Side-chain replacements in a minibinder against an alkaline ceramidase

The target, an alkaline ceramidase from Emiliania huxleyi, has the sequence: MPWEGSACRSPAAGLSGACYALPALVAPGVLEPALWLTTAFLSCMADYVHISHDSAFHGLDRCWATLMLLRCSLLFGARLDPSFFLLALVPLGCFVKGRDAKLLPDPSGWVFWHTLWHCSGGLVVTLGVWMLYRAPAEAAASGLHIG

The starting design, a 73-residue minibinder, has the sequence: MRRRRDDDDDDDDDDDADDDFQLNVMIAFAMIMMKMYLKKLKDETGDDDYENNPLVKFLQRLLRAFKRWMARQ

Predicted structure:
């Protein structure tokens, strides 16, 4: 797309990828936070810093995001109620609308939907990580009377 | 050697193909999860309640649409 370079550099669309760091706030240990911080870093590098550059970060971001999606699907699918994944339809829709908006000459559509893709995706995975790790631990520790 | 980088600058079709691949992965996973959820609902409810559930009808339509999308890929 001709506009995809520096003409569409937007803090909203590019830096909203930092929302993928949110799961690190609720994840235990070192591995899970590191995975999410890497996800946020690659998203910001691809969508903001290098959006107008010929850069390996675009491929790295997409490959890493796909691997994280597969990993989260297995973890959330094994541990969480299947209805949780209906929430994933929201960021999926945002991704589709953003993909279609790349075909338009005006970048404002892509900016809007890509920002929503980052924010909704970040919130959904944060909830999933919290439900997977923190909610059970907090329920056990919060003074629930074992009875 | 450097021709690939120059082509990547001028060839936005590669970015569209990468988006389509990621979209295909997301749709395939969503199909699997929707099938699992529909099975859970069928097991937890009677057949008449299941067949009349508006969420079941919506998810079944969505699964058919995703299946058509995957068949065209």
């Amino acid at each position: 797309m001709p506009w995809e370079g520096s003409a569409c550099r937007s803090p909203a669309a590019g830096l909203s990828g930092a929302c993928y760091a949110l799961p690190a706030l609720v994840a235990p240990g070192v591995l899970e936070p590191a995975l999410w911080l890497t996800t946020a870093f690659l998203s910001c590098m691809a969508d903001y810093v290098h959006i107008s550059h010929d850069s390996a970060f675009h491929g790295l971001d997409r490959c890493w995001a796909t691997l994280m999606l597969l990993r989260c699907s297995l973890l959330f699918g094994a541990r969480l109620d299947p209805s949780f994944f209906l929430l994933a339809l929201v960021p999926l829709g945002c991704f589709v609308k953003g993909r279609d908006a790349k075909l338009l000459p005006d970048p404002s559509g892509w900016v809007f939907w890509h920002t929503l893709w980052h924010c909704s995706g970040g919130l959904v995975v944060t909830l999933g990580v919290w439900m997977l790790y923190r909610a059970p631990a907090e329920a056990a520790a919060s003074g629930l009377h074992i009875g | 050697m450097r021709r690939r980088r120059d082509d990547d600058d001028d060839d936005d079709d590669d970015d569209d193909a990468d988006d389509d691949f990621q979209l295909n992965v997301m749709i395939a996973f969503a199909m699997i999860m929707m099938k699992m959820y529909l099975k859970k609902l069928k097991d937890e409810t009677g057949d008449d309640d299941y067949e009349n559930n508006p969420l079941v009808k919506f998810l079944q339509r969505l699964l058919r649409a995703f299946k058509r999308w995957m068949a065209r890929q």

The site is mostly helical. A largely hydrophobic stretch, including target Leu69, Phe85, Leu89, Leu92 and Phe95, lies between the basic Arg62, Arg99 and Lys102 at one end and Asp81 at the other. The binder covers it mainly with its first helix, supported by its third. All structures and effects on binding are computed from a model of the interface, and none is measured. Each candidate is made by replacing binder residues in the current lead, initially the starting design.

1. F21W and L62Y enlarge two binder residues: Phe21, which grazes target Thr66, and Leu62, which rests against target Leu89. The variant has lower predicted affinity than the current lead and is set aside. No reliable pose emerges. Either larger ring might crowd the interface, but the pair cannot show which is responsible.

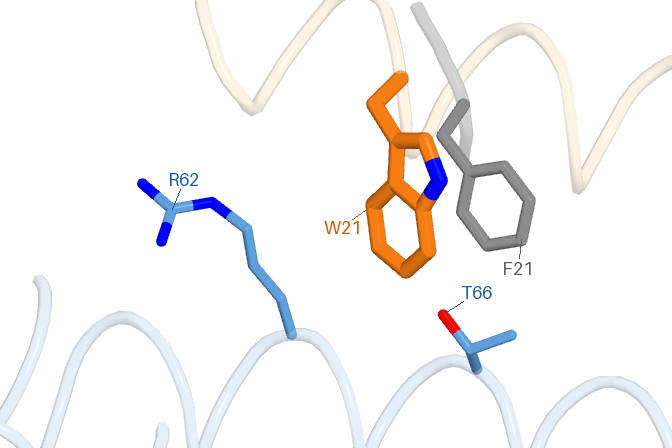
F21W near target Arg62 and Thr66, with the old side chain gray, the new one orange and target residues blue. Throughout, dashed lines are the polar contacts of just the one model drawn; the discussion ignores those that don't recur across predictions.

2. D15R reverses the charge of binder Asp15, which forms a salt bridge with target Arg62, while L59I alters binder Leu59, in contact with target Leu86. The pair probably makes no difference to predicted binding and is not kept. Arg15 meets target His58 and nears the like-charged Lys102, while Ile59 touches target Phe85. The lost salt bridge appears dispensable, unless the new contacts offset it.

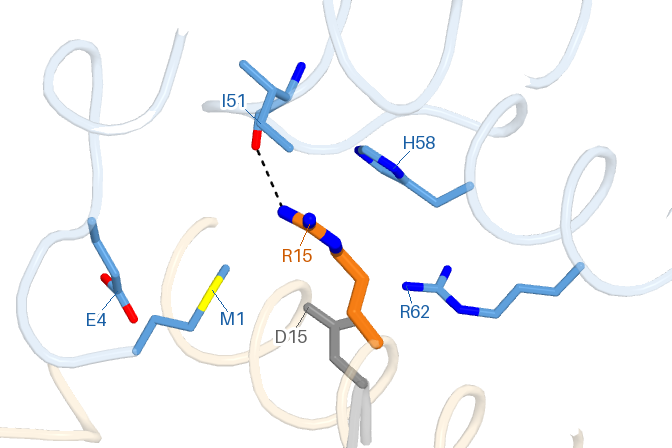
D15R with target Met1, Glu4, Ile51, His58 and Arg62.

3. Y37W and L59M replace binder Tyr37, which lies against target Pro82 and Ser83, and Leu59, beside target Leu86. When they are introduced into the current lead, predicted binding is weakened, and both are dropped. The placement of the binder becomes uncertain. The indole may be too bulky or the methionine too flexible; their effects are not separated.

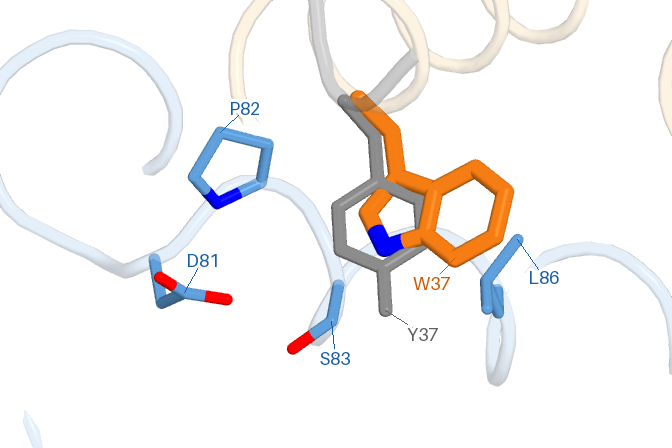
Y37W laid onto the earlier design's pose, with target Asp81, Pro82, Ser83 and Leu86.

4. Q22H and M26V act in the middle of the first helix, where binder Gln22 touches target Phe95 and binder Met26 reaches target Leu69, Leu92, Phe95 and Trp117. According to the model, they likely diminish binding, so the lead stands. The complex is not modelled with confidence. A short, branched valine could hardly fill the space methionine occupies, although the histidine may also contribute.

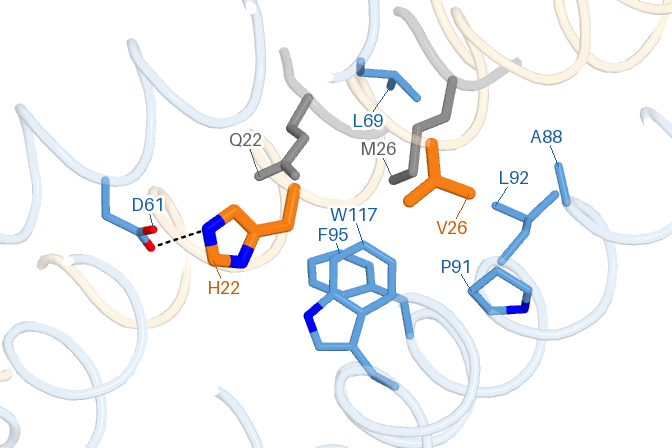
M26V and Q22H with target residues including Leu69, Leu92, Phe95 and Trp117.

5. D9N removes a charge from binder Asp9, a loop residue without a stable target contact. Predicted affinity is similar to that of the current lead, which is retained. Asn9 also finds no lasting partner, suggesting that this charge matters little to the interface.

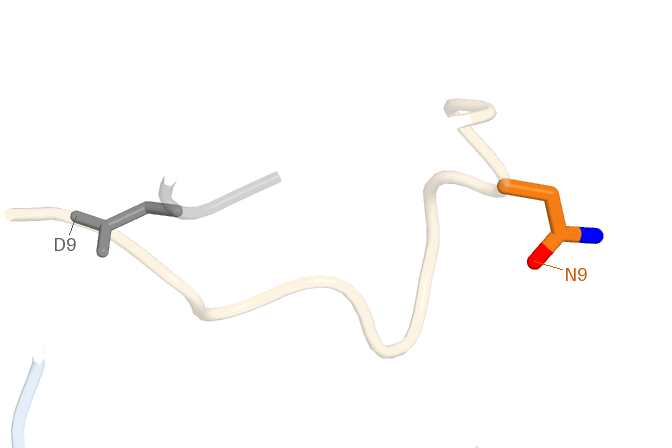
D9N, with the old binder laid onto the new pose and no target residue near enough to draw.

6. L23A and L62S shorten two binder leucines, Leu23 against target Phe95, Val96 and Arg99, and Leu62 against target Leu89. The pair is expected to impair binding and is discarded. The model cannot settle on a bound arrangement, plausibly because hydrophobic surface is removed from two helices at once.

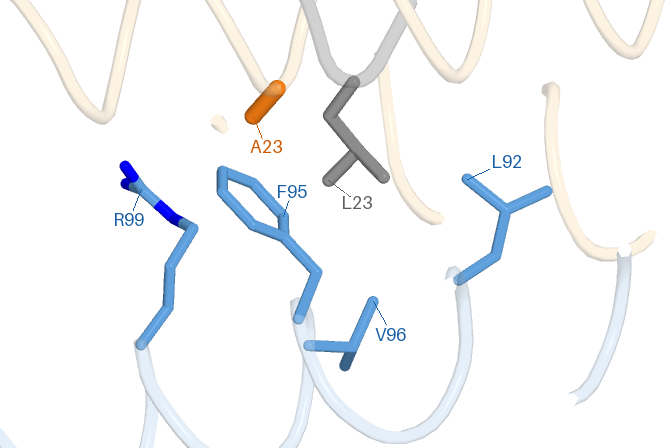
L23A with target Leu92, Phe95, Val96 and Arg99.

7. D19K reverses the charge of binder Asp19, which pairs with target Arg62 and Lys102 and also touches Phe95. With this replacement in the current lead, modelled binding is weakened, and Asp19 stays. No dependable pose is obtained. A lysine here would presumably exchange both salt bridges for repulsion.

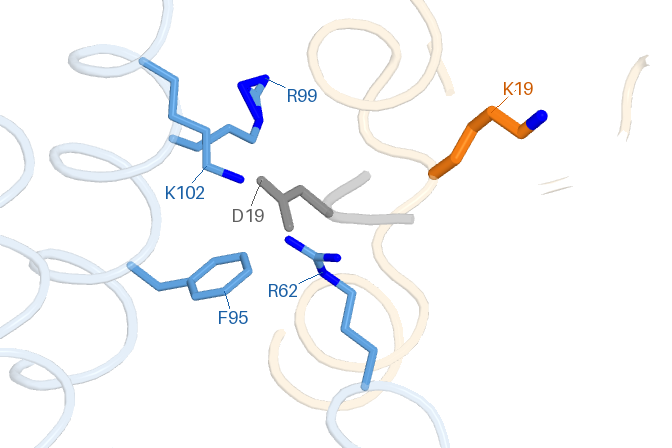
D19K laid onto the earlier design's pose, with target Arg62, Phe95, Arg99 and Lys102.

8. K40L replaces binder Lys40, the salt-bridge partner of target Asp81 at the far end of the site. The model indicates that it likely reduces binding, and it is not adopted. The binder's position is poorly defined. Leucine cannot pair with a carboxylate, so this end of the helix probably loses an anchor.

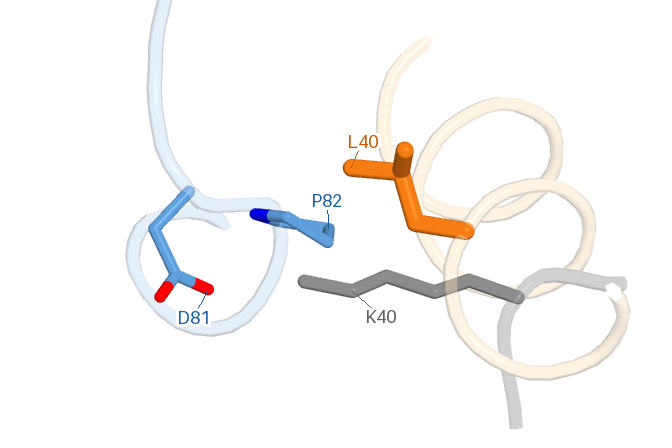
K40L with target Asp81 and Pro82.

9. D18W substitutes a large aromatic for binder Asp18, which touches target Arg62 without forming a salt bridge. The variant has higher predicted affinity and becomes the current lead. Trp18 spreads across target Arg62, Cys63 and Thr66. The broader contact likely explains the gain, which comes even though binder Asp11 now approaches the like-charged target Asp54.

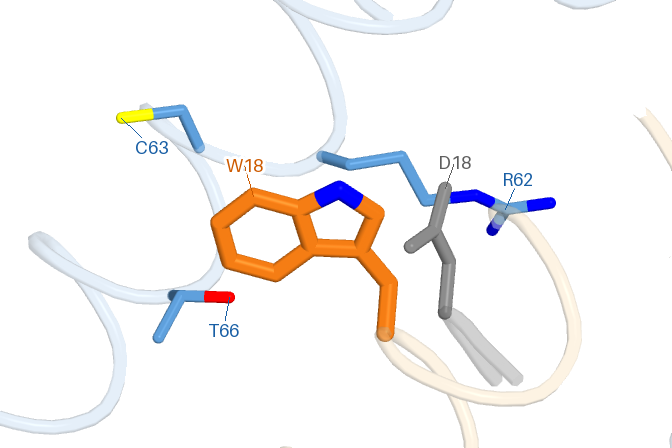
D18W with target Arg62, Cys63 and Thr66.

10. D12E lengthens binder Asp12, which forms a hydrogen bond to the backbone of target Met1. It is predicted to make no real difference to binding and is left out. Glu12 preserves that bond while lying near the like-charged target Glu4. Either acid seems able to serve at this edge.

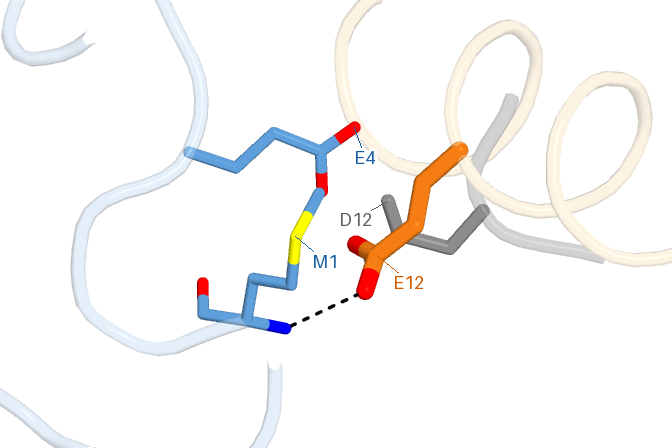
D12E with target Met1 and Glu4.

11. L23A, this time alone, trims the binder leucine that contacts target Phe95, Val96 and Arg99. When it enters the current lead, computed binding is weakened, so Leu23 remains. Ala23 reaches only Phe95, and a new contact between binder Ile27 and target Leu92 evidently does not compensate. The leucine's reach thus appears valuable in itself, and its loss may account for part of the result for candidate 6.

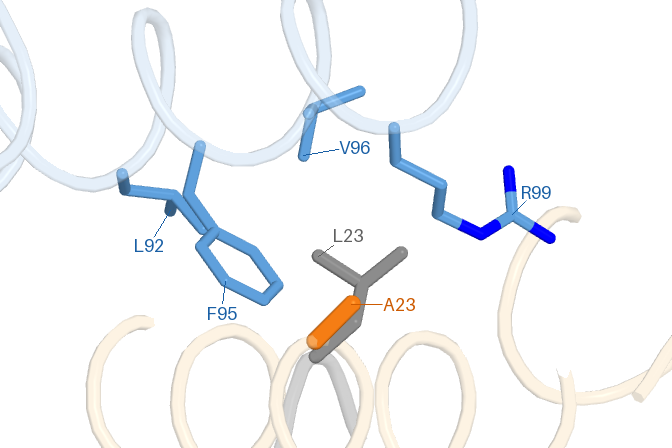
L23A with target Leu92, Phe95, Val96 and Arg99.

12. R4W places an aromatic at binder Arg4, a loop residue with no persistent target contact. The model suggests no effect on binding, and the lead is unchanged. Trp4 gains no steady partner, while binder Leu62 loses contact with target Leu89. Bulk alone seems to offer little without a surface to settle against.

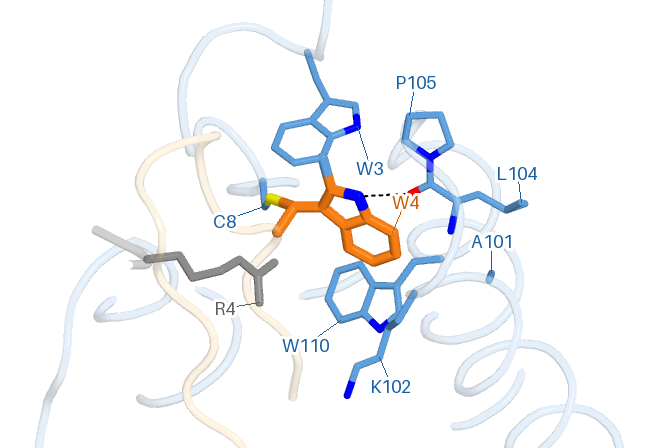
R4W, with the old binder laid onto the new pose, near target residues including Trp3, Lys102 and Trp110.

13. N24S shortens binder Asn24, which lies in the first helix but makes no consistent target contact. The variant's predicted affinity is similar, and it is not pursued. Ser24 likewise stays clear of the target, as would be expected of a position outside the binding face.

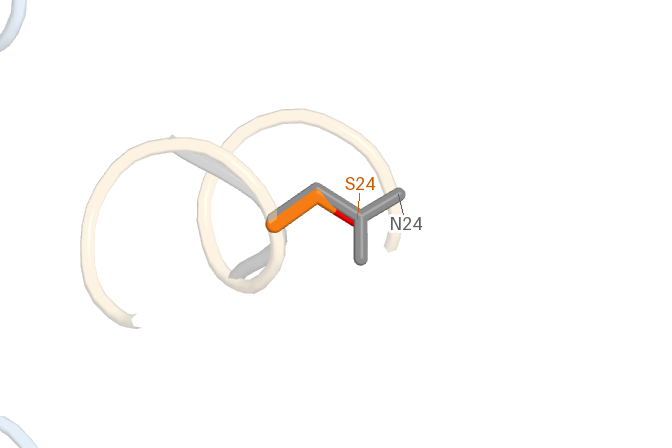
N24S, with no target residue close enough to be drawn.

14. M33Q and Y37L replace binder Met33, against target Gly77 and Phe85, and binder Tyr37, now against target Pro82, Ser83 and Phe85. Together they are predicted to improve binding, and both are carried forward. Gln33 keeps only Phe85, Leu37 meets Pro82, Ser83 and Leu86, and binder Gln22 gains a hydrogen bond to target Arg62. Smaller bulk at position 37 may let the helix seat better, consistent with candidate 3, but neither replacement is tested alone.

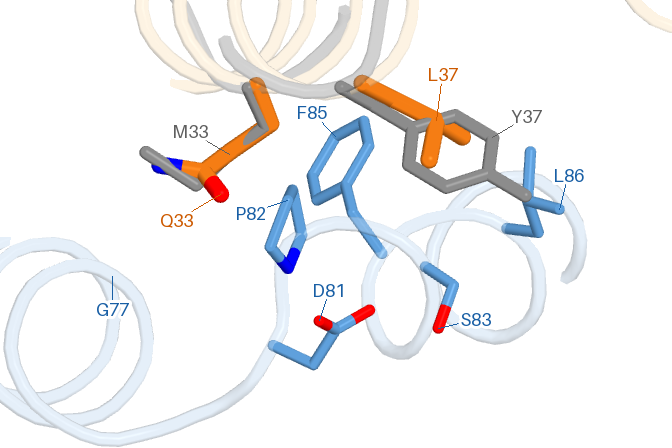
Y37L and M33Q with target Gly77, Asp81, Pro82, Ser83, Phe85 and Leu86.

15. A30L extends binder Ala30, which only brushes target Phe85. On its introduction, predicted binding is improved, and the variant becomes the current lead. Leu30 sits firmly against Phe85, and binder Phe58 gains contact with target Leu89. The longer nonpolar side chain probably fills a gap that alanine leaves open.

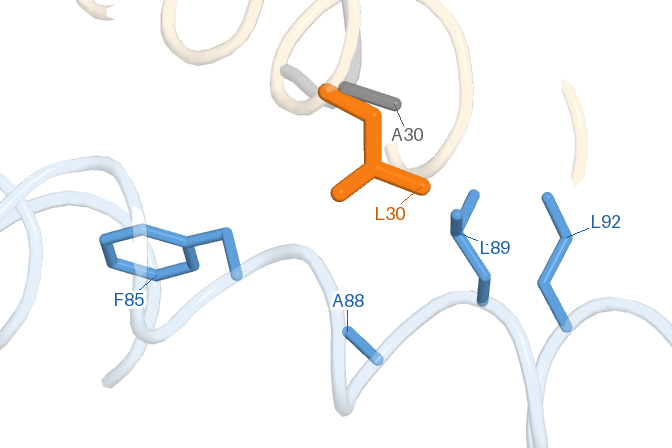
A30L with target Phe85, Ala88, Leu89 and Leu92.

16. M36F puts a ring at binder Met36, which rests on target Pro82. By the model's account it likely leaves binding unaffected, and it is not retained. Phe36 touches the same proline and nothing more, so the ring appears to add no useful contact.

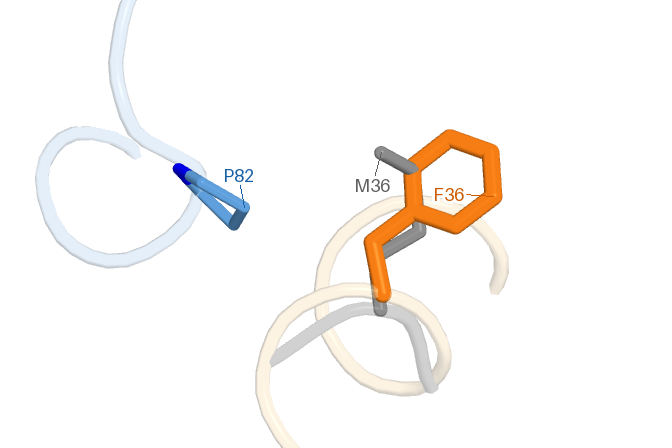
M36F with target Pro82.

17. F29T and M34F remove one binder ring and add another. Binder Phe29 contacts target Ser73, Gly77 and Phe85, whereas binder Met34 has no regular partner. Predicted affinity is higher, and both replacements join the current lead. Thr29 forms a hydrogen bond with target Ser73 and still touches Phe85, while Phe34 engages target Phe85, Leu86 and Leu89. A hydroxyl beside serine and a ring among nonpolar residues are both plausible gains, and their shares cannot be distinguished.

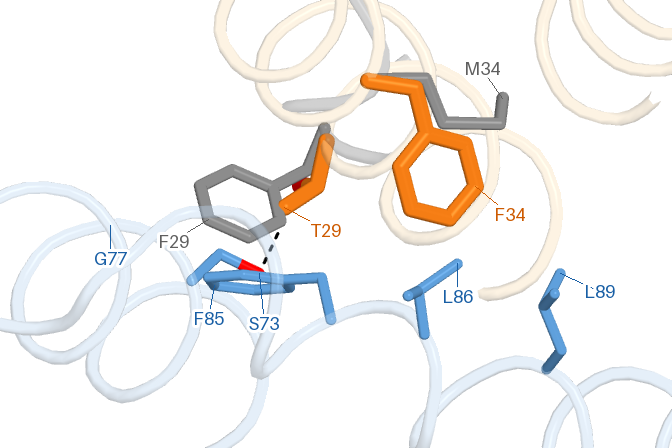
F29T and M34F with target Ser73, Gly77, Phe85, Leu86 and Leu89.

18. M36R and T45S alter binder Met36, beside target Pro82, and binder Thr45, a loop residue with no sustained target contact. The pair probably makes no difference to modelled binding and is passed over. Arg36 keeps the proline contact and adds a hydrogen bond to the backbone of target Gly77, while Ser45 remains unengaged. Opposing effects cannot be excluded from this pair alone.

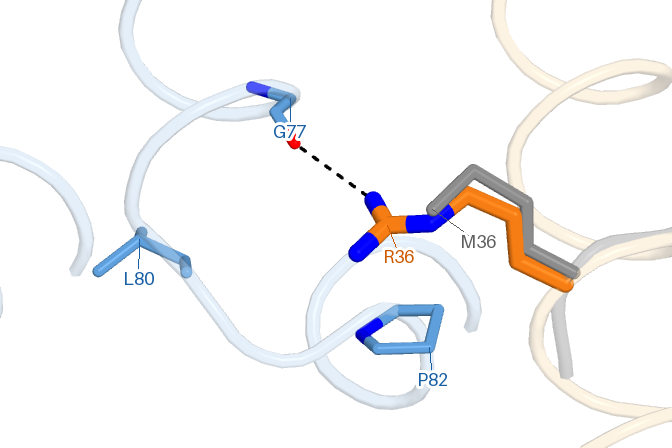
M36R with target Gly77, Leu80 and Pro82.

19. M36R alone replaces the same binder methionine at target Pro82. When it is introduced, predicted binding is left essentially unchanged, and Met36 stays. The hydrogen bond to target Gly77 recurs, so T45S was probably not masking a benefit. Methionine, phenylalanine and arginine all reach the proline, which suggests a tolerant position.

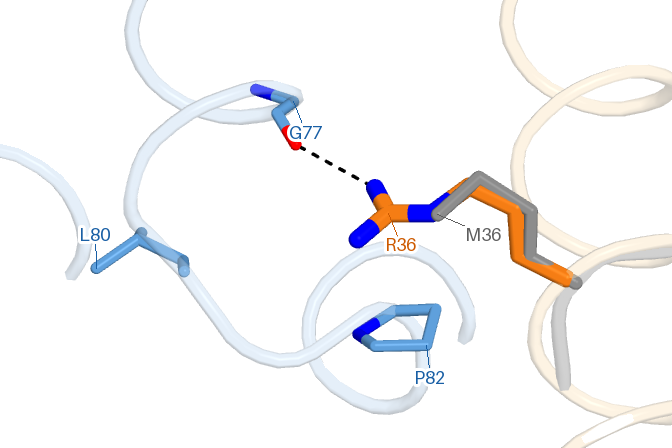
M36R as a single replacement, with target Gly77, Leu80 and Pro82.

The best design overall is candidate 17, carrying D18W, F29T, A30L, M33Q, M34F and Y37L. Its interface is modelled with confidence, and its predicted binding is far better than that of the starting design.

Its sequence is: MRRRRDDDDDDDDDDDAWDDFQLNVMIATLMIQFKMLLKKLKDETGDDDYENNPLVKFLQRLLRAFKRWMARQ

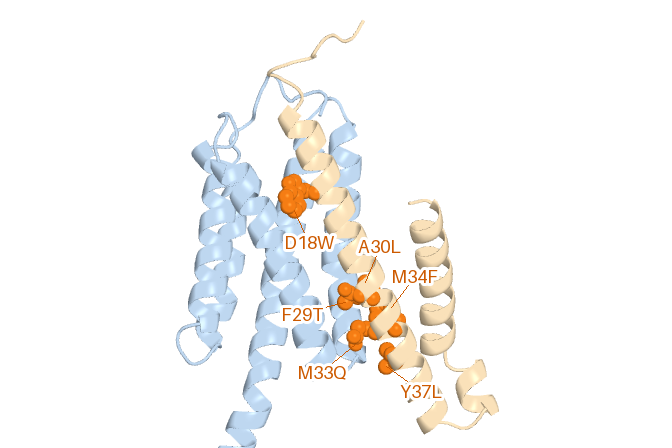
The final complex, with the target pale blue, the binder pale orange and side chains that differ from the start as orange spheres.

The predictions favor a well-filled hydrophobic interface held by complementary charges at both ends. The clearest evidence, from single replacements, supports an acid at binder position 19 for target Arg62 and Lys102, and a lysine at 40 for target Asp81. It also supports a broad aromatic at binder position 18 over target Arg62, Cys63 and Thr66, a leucine-sized side chain at 23 against target Phe95, Val96 and Arg99, and another at 30 against target Phe85.

Paired replacements give less certain support to a small hydroxyl at binder position 29 for target Ser73, an aromatic at 34 for target Phe85, Leu86 and Leu89, and glutamine at 33 with leucine at 37. Binder Gln22, Met26 and Leu62 seem best preserved, since every pair that alters one of them lowers predicted binding.

The predictions disfavor a positive charge at binder position 19, loss of the charge at 40 and shortening of Leu23, and they cast doubt on tryptophan at 21 or 37. The replacements tried at binder positions 4, 9, 12, 24, 36 and 45 offer little. Added bulk is favored where it covers more of the target, particularly beside target Thr66 and around Phe85.